# Mutations in a minibinder against UPF0122 protein DW089_08170

The target is UPF0122 protein DW089_08170 from Acidaminococcaceae, or possibly one domain of it. Its binding site is mostly helical and combines nonpolar side chains with polar and charged ones.

Target sequence: MQDDELTKKIRFGRLYDMYGGLLTEKQQAVMEQYFYDDLSLGEIAESCGISRQAVYDLLRRVEQTLEKYESKLQLLHGAQDTRFKLRGALSLLEACKSDGLTDPRLEEVRTILQSLIDEGR

Starting binder, 68 residues: SNMNSTPAEDADENDRILSIIEEFVDVPQTQGADAAMRFRARLKAKFETAIEQILLVLLQQLIRMFLQ

Predicted structure:
């Protein structure tokens, strides 16, 4: 599998995690079979009683729809950017500790930052 | 529960949701709670069953982005 295909599938799954509740029930059912049940397009087609091409077209439509939602809301980008900044702050804090700056308040800050990163998962 | 929707029906619903999202992002930046209340009322009047789901998703994500 090429890296571009894996990257696109990972993003598609993250978009679904963020916005999947806004899709129709049929679209949700197909996406759950595709990502969570790990069914092939042929297996999904057989399950839904439609052609493999229709499953492919549905998945393509869903991906385009989720990208349109993200283009307007930017919630996925915002969550990734926040996590990146929190990890950056943790790295700076660790550098301070390596320079010999010790203080119980710094450990409290580290705990808060880690909790925020874990909450976002 | 509508597992029998056609592709055209799915597309129409996807576009209806997008229109609601587009109106949401135009919420006035300066009025705070009053503006949000009026925006919600307009969306509810315009888009019945999907509006509360959209608002809950957006509010949950906003809370996640700014909550300590």
């Amino acid at each position: 599998m090429q890296d571009d295909e894996l990257t696109k599938k990972i993003r598609f799954g993250r978009l679904y995690d963020m916005y999947g509740g806004l899709l129709t029930e049929k679209q949700q059912a197909v996406m759950e079979q595709y990502f969570y049940d790990d069914l092939s397009l042929g297996e999904i087609a057989e399950s839904c009683g439609i052609s493999r091409q229709a499953v492919y077209d549905l998945l393509r439509r869903v991906e385009q729809t989720l990208e349109k939602y993200e283009s307007k809301l930017q919630l996925l980008h915002g969550a990734q950017d926040t996590r990146f900044k929190l990890r950056g702050a943790l790295s700076l804090l660790e550098a301070c500790k390596s320079d010999g700056l010790t203080d119980p308040r710094l450990e409290e800050v580290r705990t808060i930052l880690q909790s925020l990163i874990d909450e976002g998962r | 529960s509508n597992m029998n929707s056609t592709p055209a029906e799915d597309a129409d619903e996807n576009d209806r949701i997008l229109s609601i999202i587009e109106e949401f992002v135009d919420v006035p930046q300066t009025q705070g709670a009053d503006a949000a209340m009026r925006f919600r009322a307009r969306l509810k009047a315009k888009f019945e069953t999907a509006i509360e789901q959209i608002l809950l998703v957006l509010l949950q994500q906003l809370i996640r982005m700014f909550l300590q």

The site spans two stretches of the target, roughly M18 to A29 and T65 to G78. The binder's N-terminal loop lies against target E25, K26 and A29, while its helix 1 runs from target T24 and Q27 past Y69 to K72.

Every structure and outcome here is computed rather than measured, with each effect judged from a predicted interface. Each variant is made from, and compared with, the best design so far, called the current lead.

## 1. I54→A

What happens when I54 in the binder's helix 3 shrinks to alanine?

I54→A is predicted to stabilize the complex. The isoleucine only grazes target L22, whereas alanine rests against target G21. Elsewhere on the helix, binder I51 gains contact with target L22, and binder L58 with target Y19 and L75. A small side chain probably lets the helix settle closer, bringing its neighbours into reach. This variant becomes the current lead.

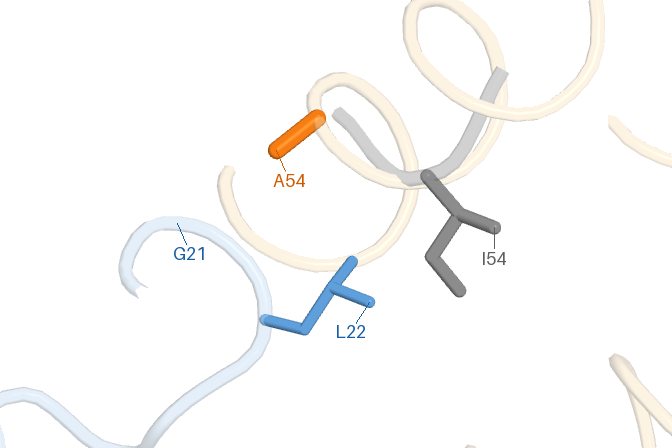
I54→A near target G21 and L22, with the old binder laid onto the new pose, the old side chain gray, the new one orange and target residues blue. Dashes in these pictures mark polar contacts in a single prediction; some don't hold up in repeat predictions, and the text doesn't count them.

## 2. D10→H

How does histidine fare in place of D10 in the binder's helix 1?

The modelled interaction gets much weaker with D10→H. Aspartate hydrogen-bonds to target T24 and fits against T24 and Q27. The variant cannot be placed reliably on the target, so its contacts are unknown. The larger, mostly neutral ring may be a poor substitute for a compact, negatively charged hydrogen-bond acceptor.

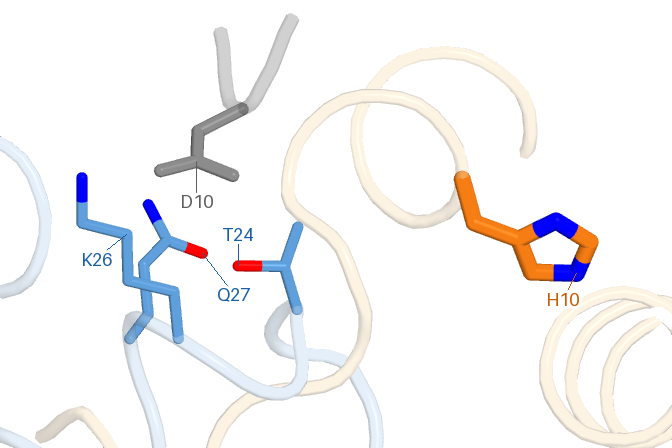
D10→H near target T24, K26 and Q27, with the variant laid onto the earlier design's pose.

## 3. D12→A

What follows when binder D12, also in helix 1, becomes alanine?

D12→A leaves predicted stability about the same. Neither residue makes lasting contact with the target, which may explain why this charge is dispensable. The current lead keeps D12.

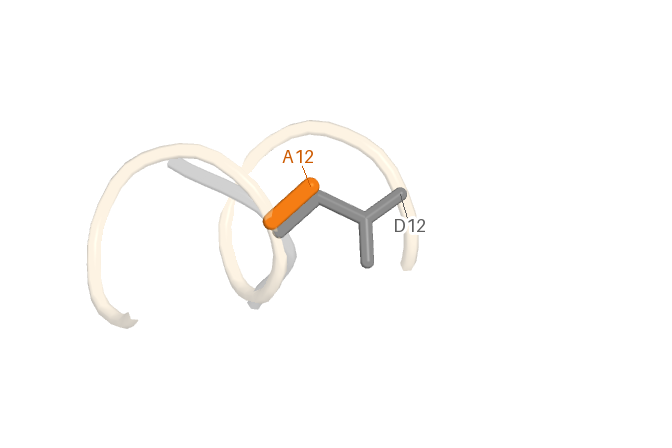
D12→A, with no target residue close enough to draw.

## 4. D10→N

What does exchanging binder D10 for asparagine do?

D10→N is predicted to destabilize the complex greatly. Aspartate's arrangement against target T24 and Q27 gives way to a model with no dependable binding position. Asparagine is nearly the same size and can still form hydrogen bonds, but it is neutral. Taken with the histidine result, this suggests that the carboxylate itself matters.

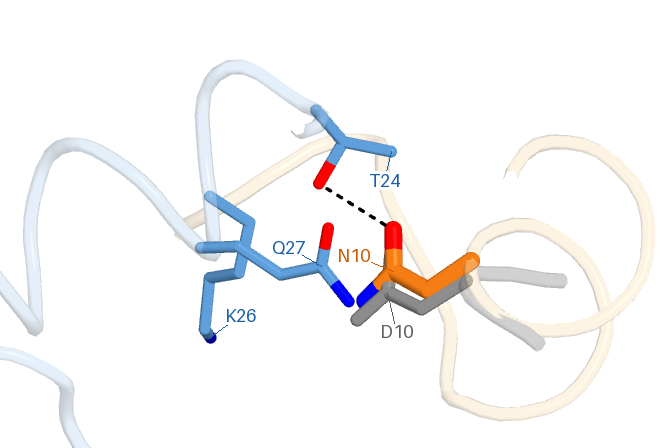
D10→N beside target T24, K26 and Q27.

## 5. P28→L

How does the design respond to leucine at P28 in the binder's helix 1?

With P28→L, the modelled interaction gets much stronger. Neither residue touches the target consistently. Elsewhere, binder Q61 gains contact with target L75 and binder M65 loses contact with target G78, shifts that hardly explain so large an effect. Proline lacks the backbone NH used in helical hydrogen bonding, so leucine may help by steadying the binder's fold. The current lead now carries I54→A + P28→L.

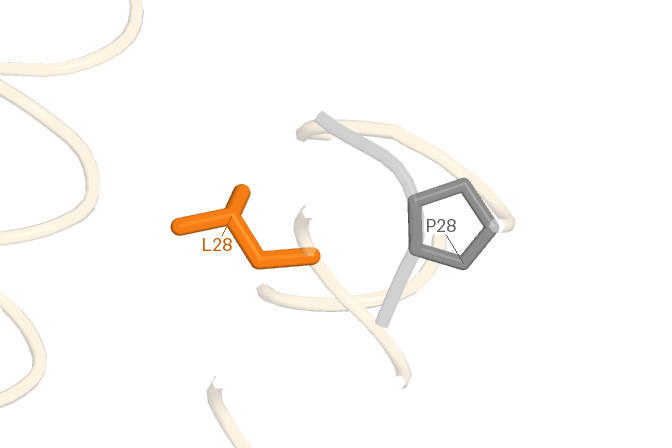
P28→L, with no target residue near enough to show.

## 6. N2→K

What is the effect of lysine at N2 in the binder's N-terminal loop?

The modelled interaction is essentially unchanged by N2→K. A backbone hydrogen bond with target E25 is replaced by packing against the same residue. Despite the opposite charges, no salt bridge appears, and the mutation is not carried forward.

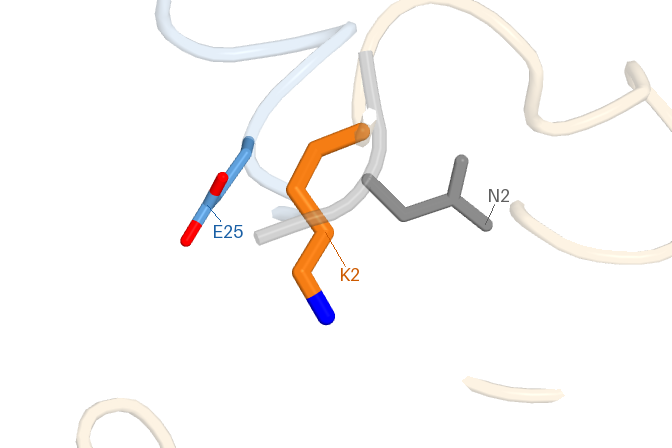
N2→K beside target E25.

## 7. L62→M

What comes of replacing L62 in the binder's helix 3 with methionine?

Predicted stability holds about level with L62→M. Leucine lies against target L73 and L75, and methionine keeps only L73. Meanwhile, binder V25 reaches target K72 and binder M65 reaches target Q74, so the gains may offset the loss. The current lead retains leucine.

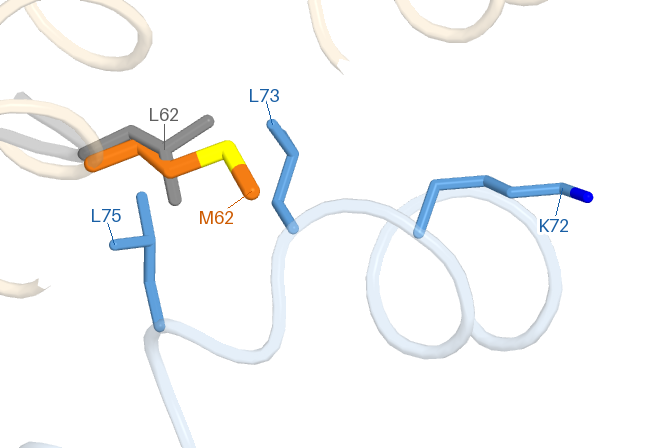
L62→M with target K72, L73 and L75.

## 8. N2→F

How does phenylalanine compare with asparagine at binder position 2?

N2→F makes little difference to the modelled interaction. The backbone hydrogen bond to target E25 disappears, and the ring lies against target K26, V30 and C48. Binder M3 also loses contact with E25. The loop seems able to trade one arrangement for another without net benefit, and N2 stays.

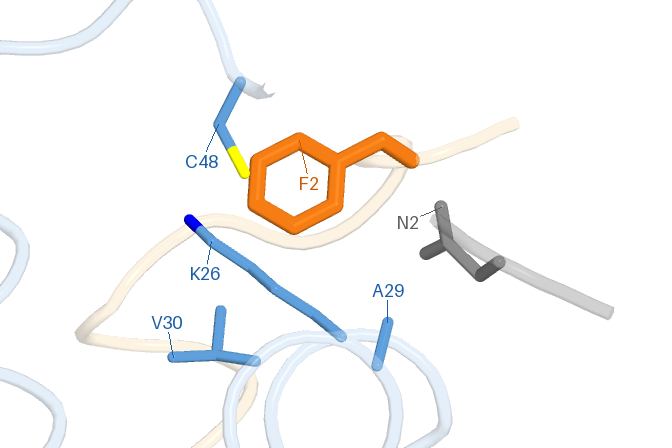
N2→F near target K26, A29, V30 and C48, with the old binder superimposed on the new pose.

## 9. L55→W

What happens when L55 in the binder's helix 3 becomes tryptophan?

L55→W is predicted to destabilize the complex severely. Both side chains contact target L22, but binder Q61, farther along the helix, loses its contact with target L75. The bulky ring may keep helix 3 from seating properly, although the contacts alone do not account for the size of the drop.

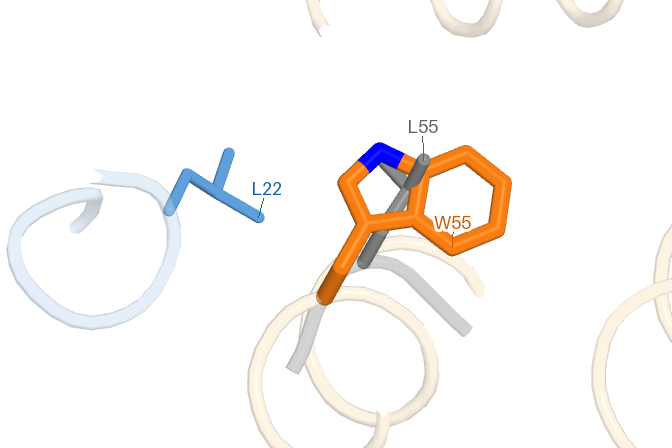
L55→W beside target L22.

## 10. I51→Q

What does glutamine do in place of I51 in the binder's helix 3?

I51→Q has no appreciable effect on predicted stability. Glutamine preserves isoleucine's contact with target L22 and adds a hydrogen bond to the backbone of target L23. That bond may only repay the cost of taking a polar group out of water. The current lead keeps I51.

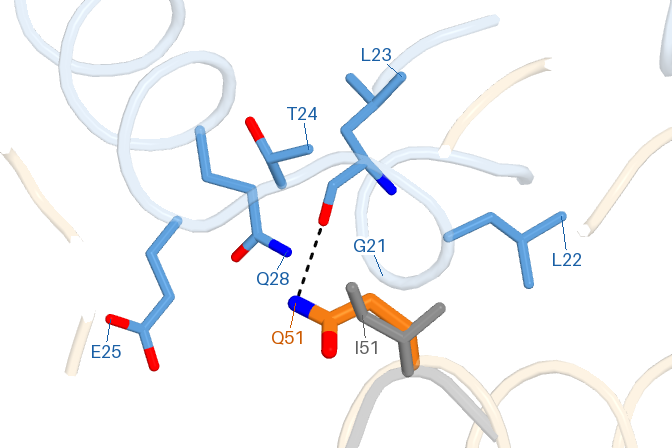
I51→Q among target G21, L22, L23, T24, E25 and Q28.

## 11. M3→V

How does valine fare at M3 in the binder's loop?

The modelled interaction stays about as strong with M3→V. Methionine lies across target E25, K26 and A29, while the shorter valine merely brushes E25 and K26. This packing apparently contributes little, and the current lead is unchanged.

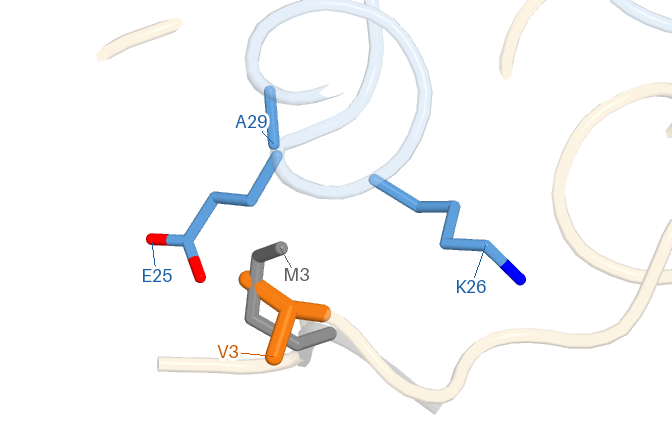
M3→V near target E25, K26 and A29.

## 12. E22→Q

What follows when E22 in the binder's helix 1 becomes glutamine?

E22→Q is predicted to be roughly neutral. The salt bridge to target K72 is lost, but glutamine still rests against that lysine, and binder V25 now touches it too. The new packing may compensate, or the ion pair may be worth little in competition with water. The mutation is not kept.

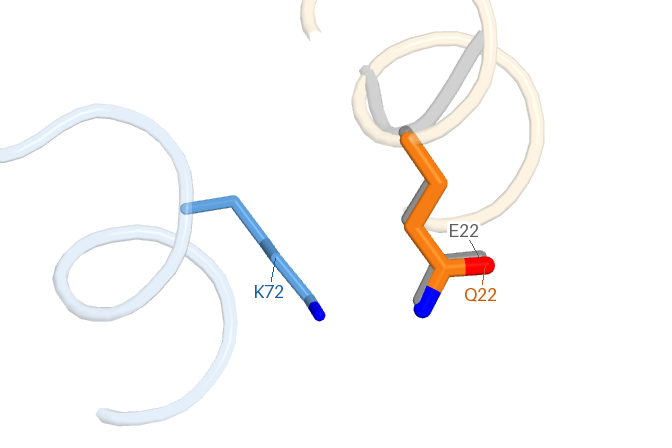
E22→Q beside target K72.

## 13. A54→T

What is the result of turning binder A54 into threonine?

Predicted stability hardly moves with A54→T. Threonine keeps alanine's contact with target G21 and adds target L22, while binder V25 gains contact with target K72. There appears to be room for a modestly larger side chain, though with no clear advantage, so alanine stays.

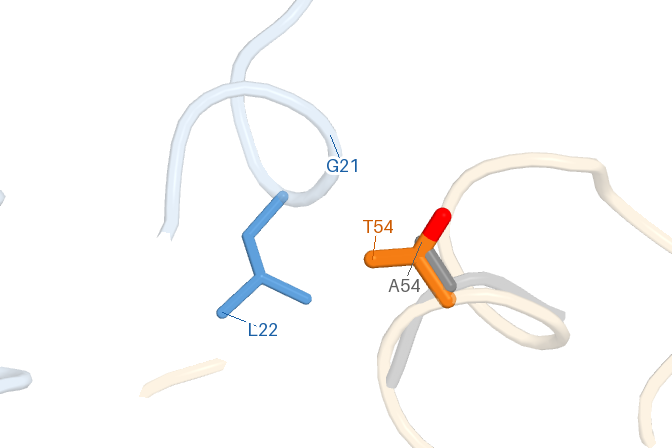
A54→T with target G21 and L22.

## 14. M65→E

How does the design respond to glutamate at M65, near the end of the binder's helix 3?

M65→E leaves the modelled interaction much as it was. Methionine sits against target L75, whereas glutamate scarcely reaches it, and binder L62 also loses contact with L75. This end of the helix probably lies at the rim of the interface, where a charge can face water. The current lead keeps M65.

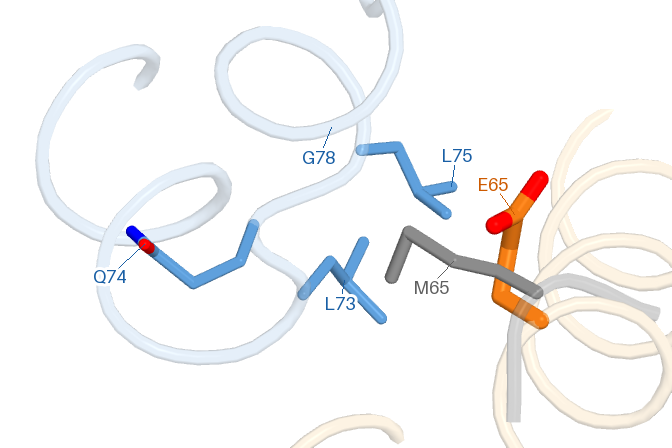
M65→E near target L73, Q74, L75 and G78.

## 15. S5→K

What does lysine do in place of S5 in the binder's loop?

The complex is predicted to be about as stable with S5→K. The backbone hydrogen bond to target K26 goes, and lysine finds no regular partner. Binder M3 shifts from target E25 and A29 to target C48, again suggesting an adaptable loop. Serine is retained.

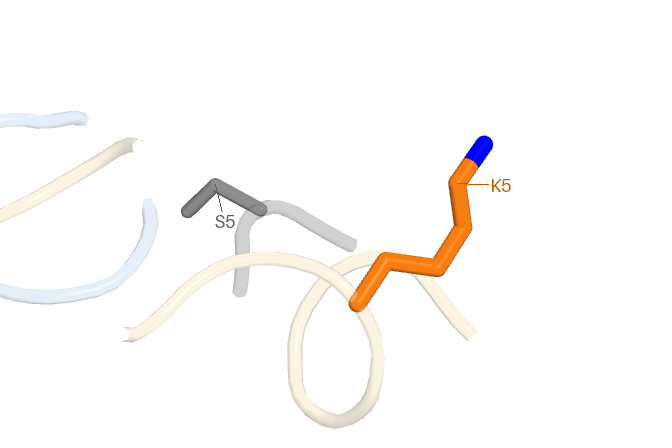
S5→K, with the old binder laid onto the new pose and no target residue close enough to draw.

## 16. S5→A

What if binder S5 becomes alanine instead?

S5→A produces no real change in the modelled interaction. The backbone hydrogen bond to target K26 persists, consistent with a bond that does not need serine's hydroxyl. The current lead stays as it is.

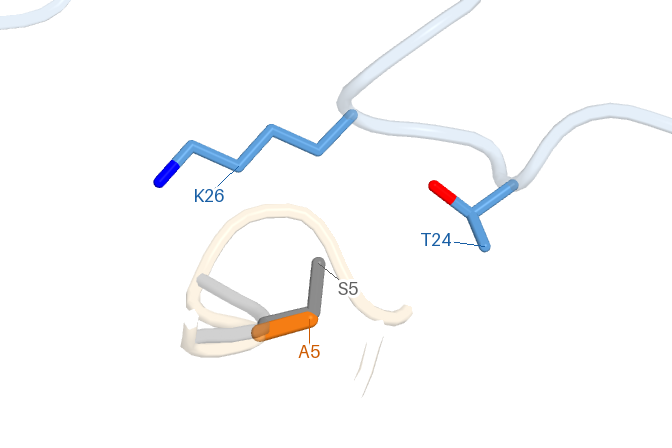
S5→A near target T24 and K26.

## 17. A54→L

How does leucine compare with alanine at binder position 54?

A54→L makes the modelled interaction far weaker. Leucine contacts target Y19 and L22 instead of G21, while binder L55 loses target L22 and binder L58 loses both Y19 and L22. The larger side chain seems to prop the helix away at its neighbours' expense. Limited room would fit the whole series, since alanine and threonine fare alike and both isoleucine and leucine fare worse than alanine.

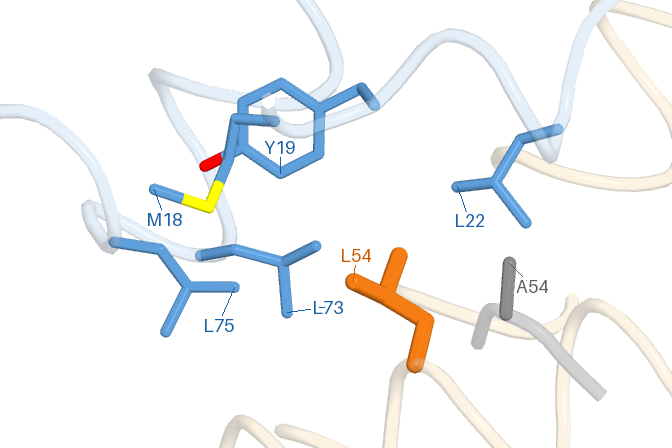
A54→L among target M18, Y19, L22, L73 and L75, with the old binder superimposed on the new pose.

## 18. F39→K

What happens when F39 in the binder's helix 2 becomes lysine?

F39→K leaves the predicted stability of the complex nearly unaltered. Neither side chain engages the target persistently, which probably explains why so large a chemical change matters so little. It is not carried forward.

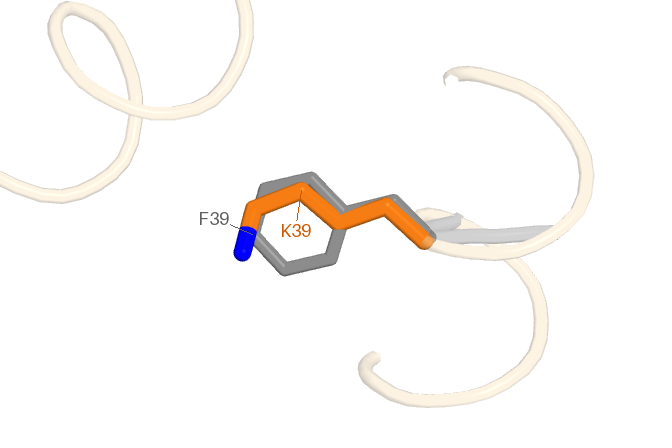
F39→K, with no target residue within drawing distance.

## What the predictions favor

The best design carries I54→A + P28→L, and its modelled interaction is far stronger than that of the starting binder. Its interface is predicted with confidence.

Final sequence: SNMNSTPAEDADENDRILSIIEEFVDVLQTQGADAAMRFRARLKAKFETAIEQALLVLLQQLIRMFLQ

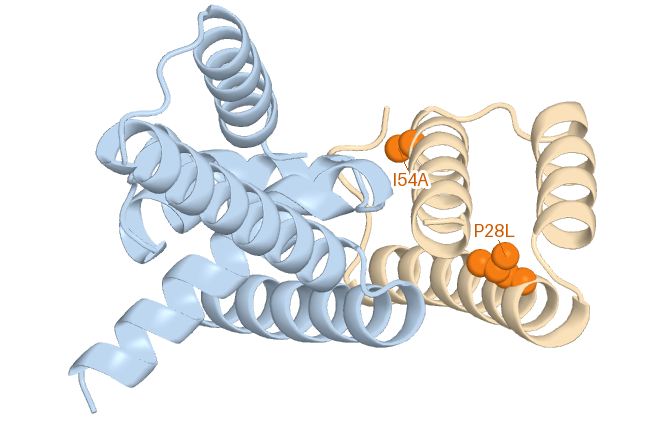
The whole final complex, with the target pale blue, the binder pale orange and the side chains that differ from the start as orange spheres.

On the binder's helix 1, the predictions favor aspartate at position 10, facing target T24 and Q27. Binder N14 hydrogen-bonds to target Q27 and Y69, and the nonpolar I17, L18 and I21 gather around Y69, although no variant tests these positions. Away from the interface, leucine is strongly preferred to proline at binder position 28, possibly because it supports the helix.

On helix 3, the predictions favor a small residue, alanine or threonine, at position 54 opposite target G21. This appears to let binder L55 reach target L22, and binder L58 reach target Y19, L22 and L75. Binder positions 51, 62 and 65 tolerate the mutations tried, as do 2, 3, 5, 12, 22 and 39, even when a hydrogen bond or salt bridge comes or goes.

For a stronger predicted interaction, avoid histidine or asparagine at binder position 10, proline at 28, leucine or isoleucine at 54, and tryptophan at 55.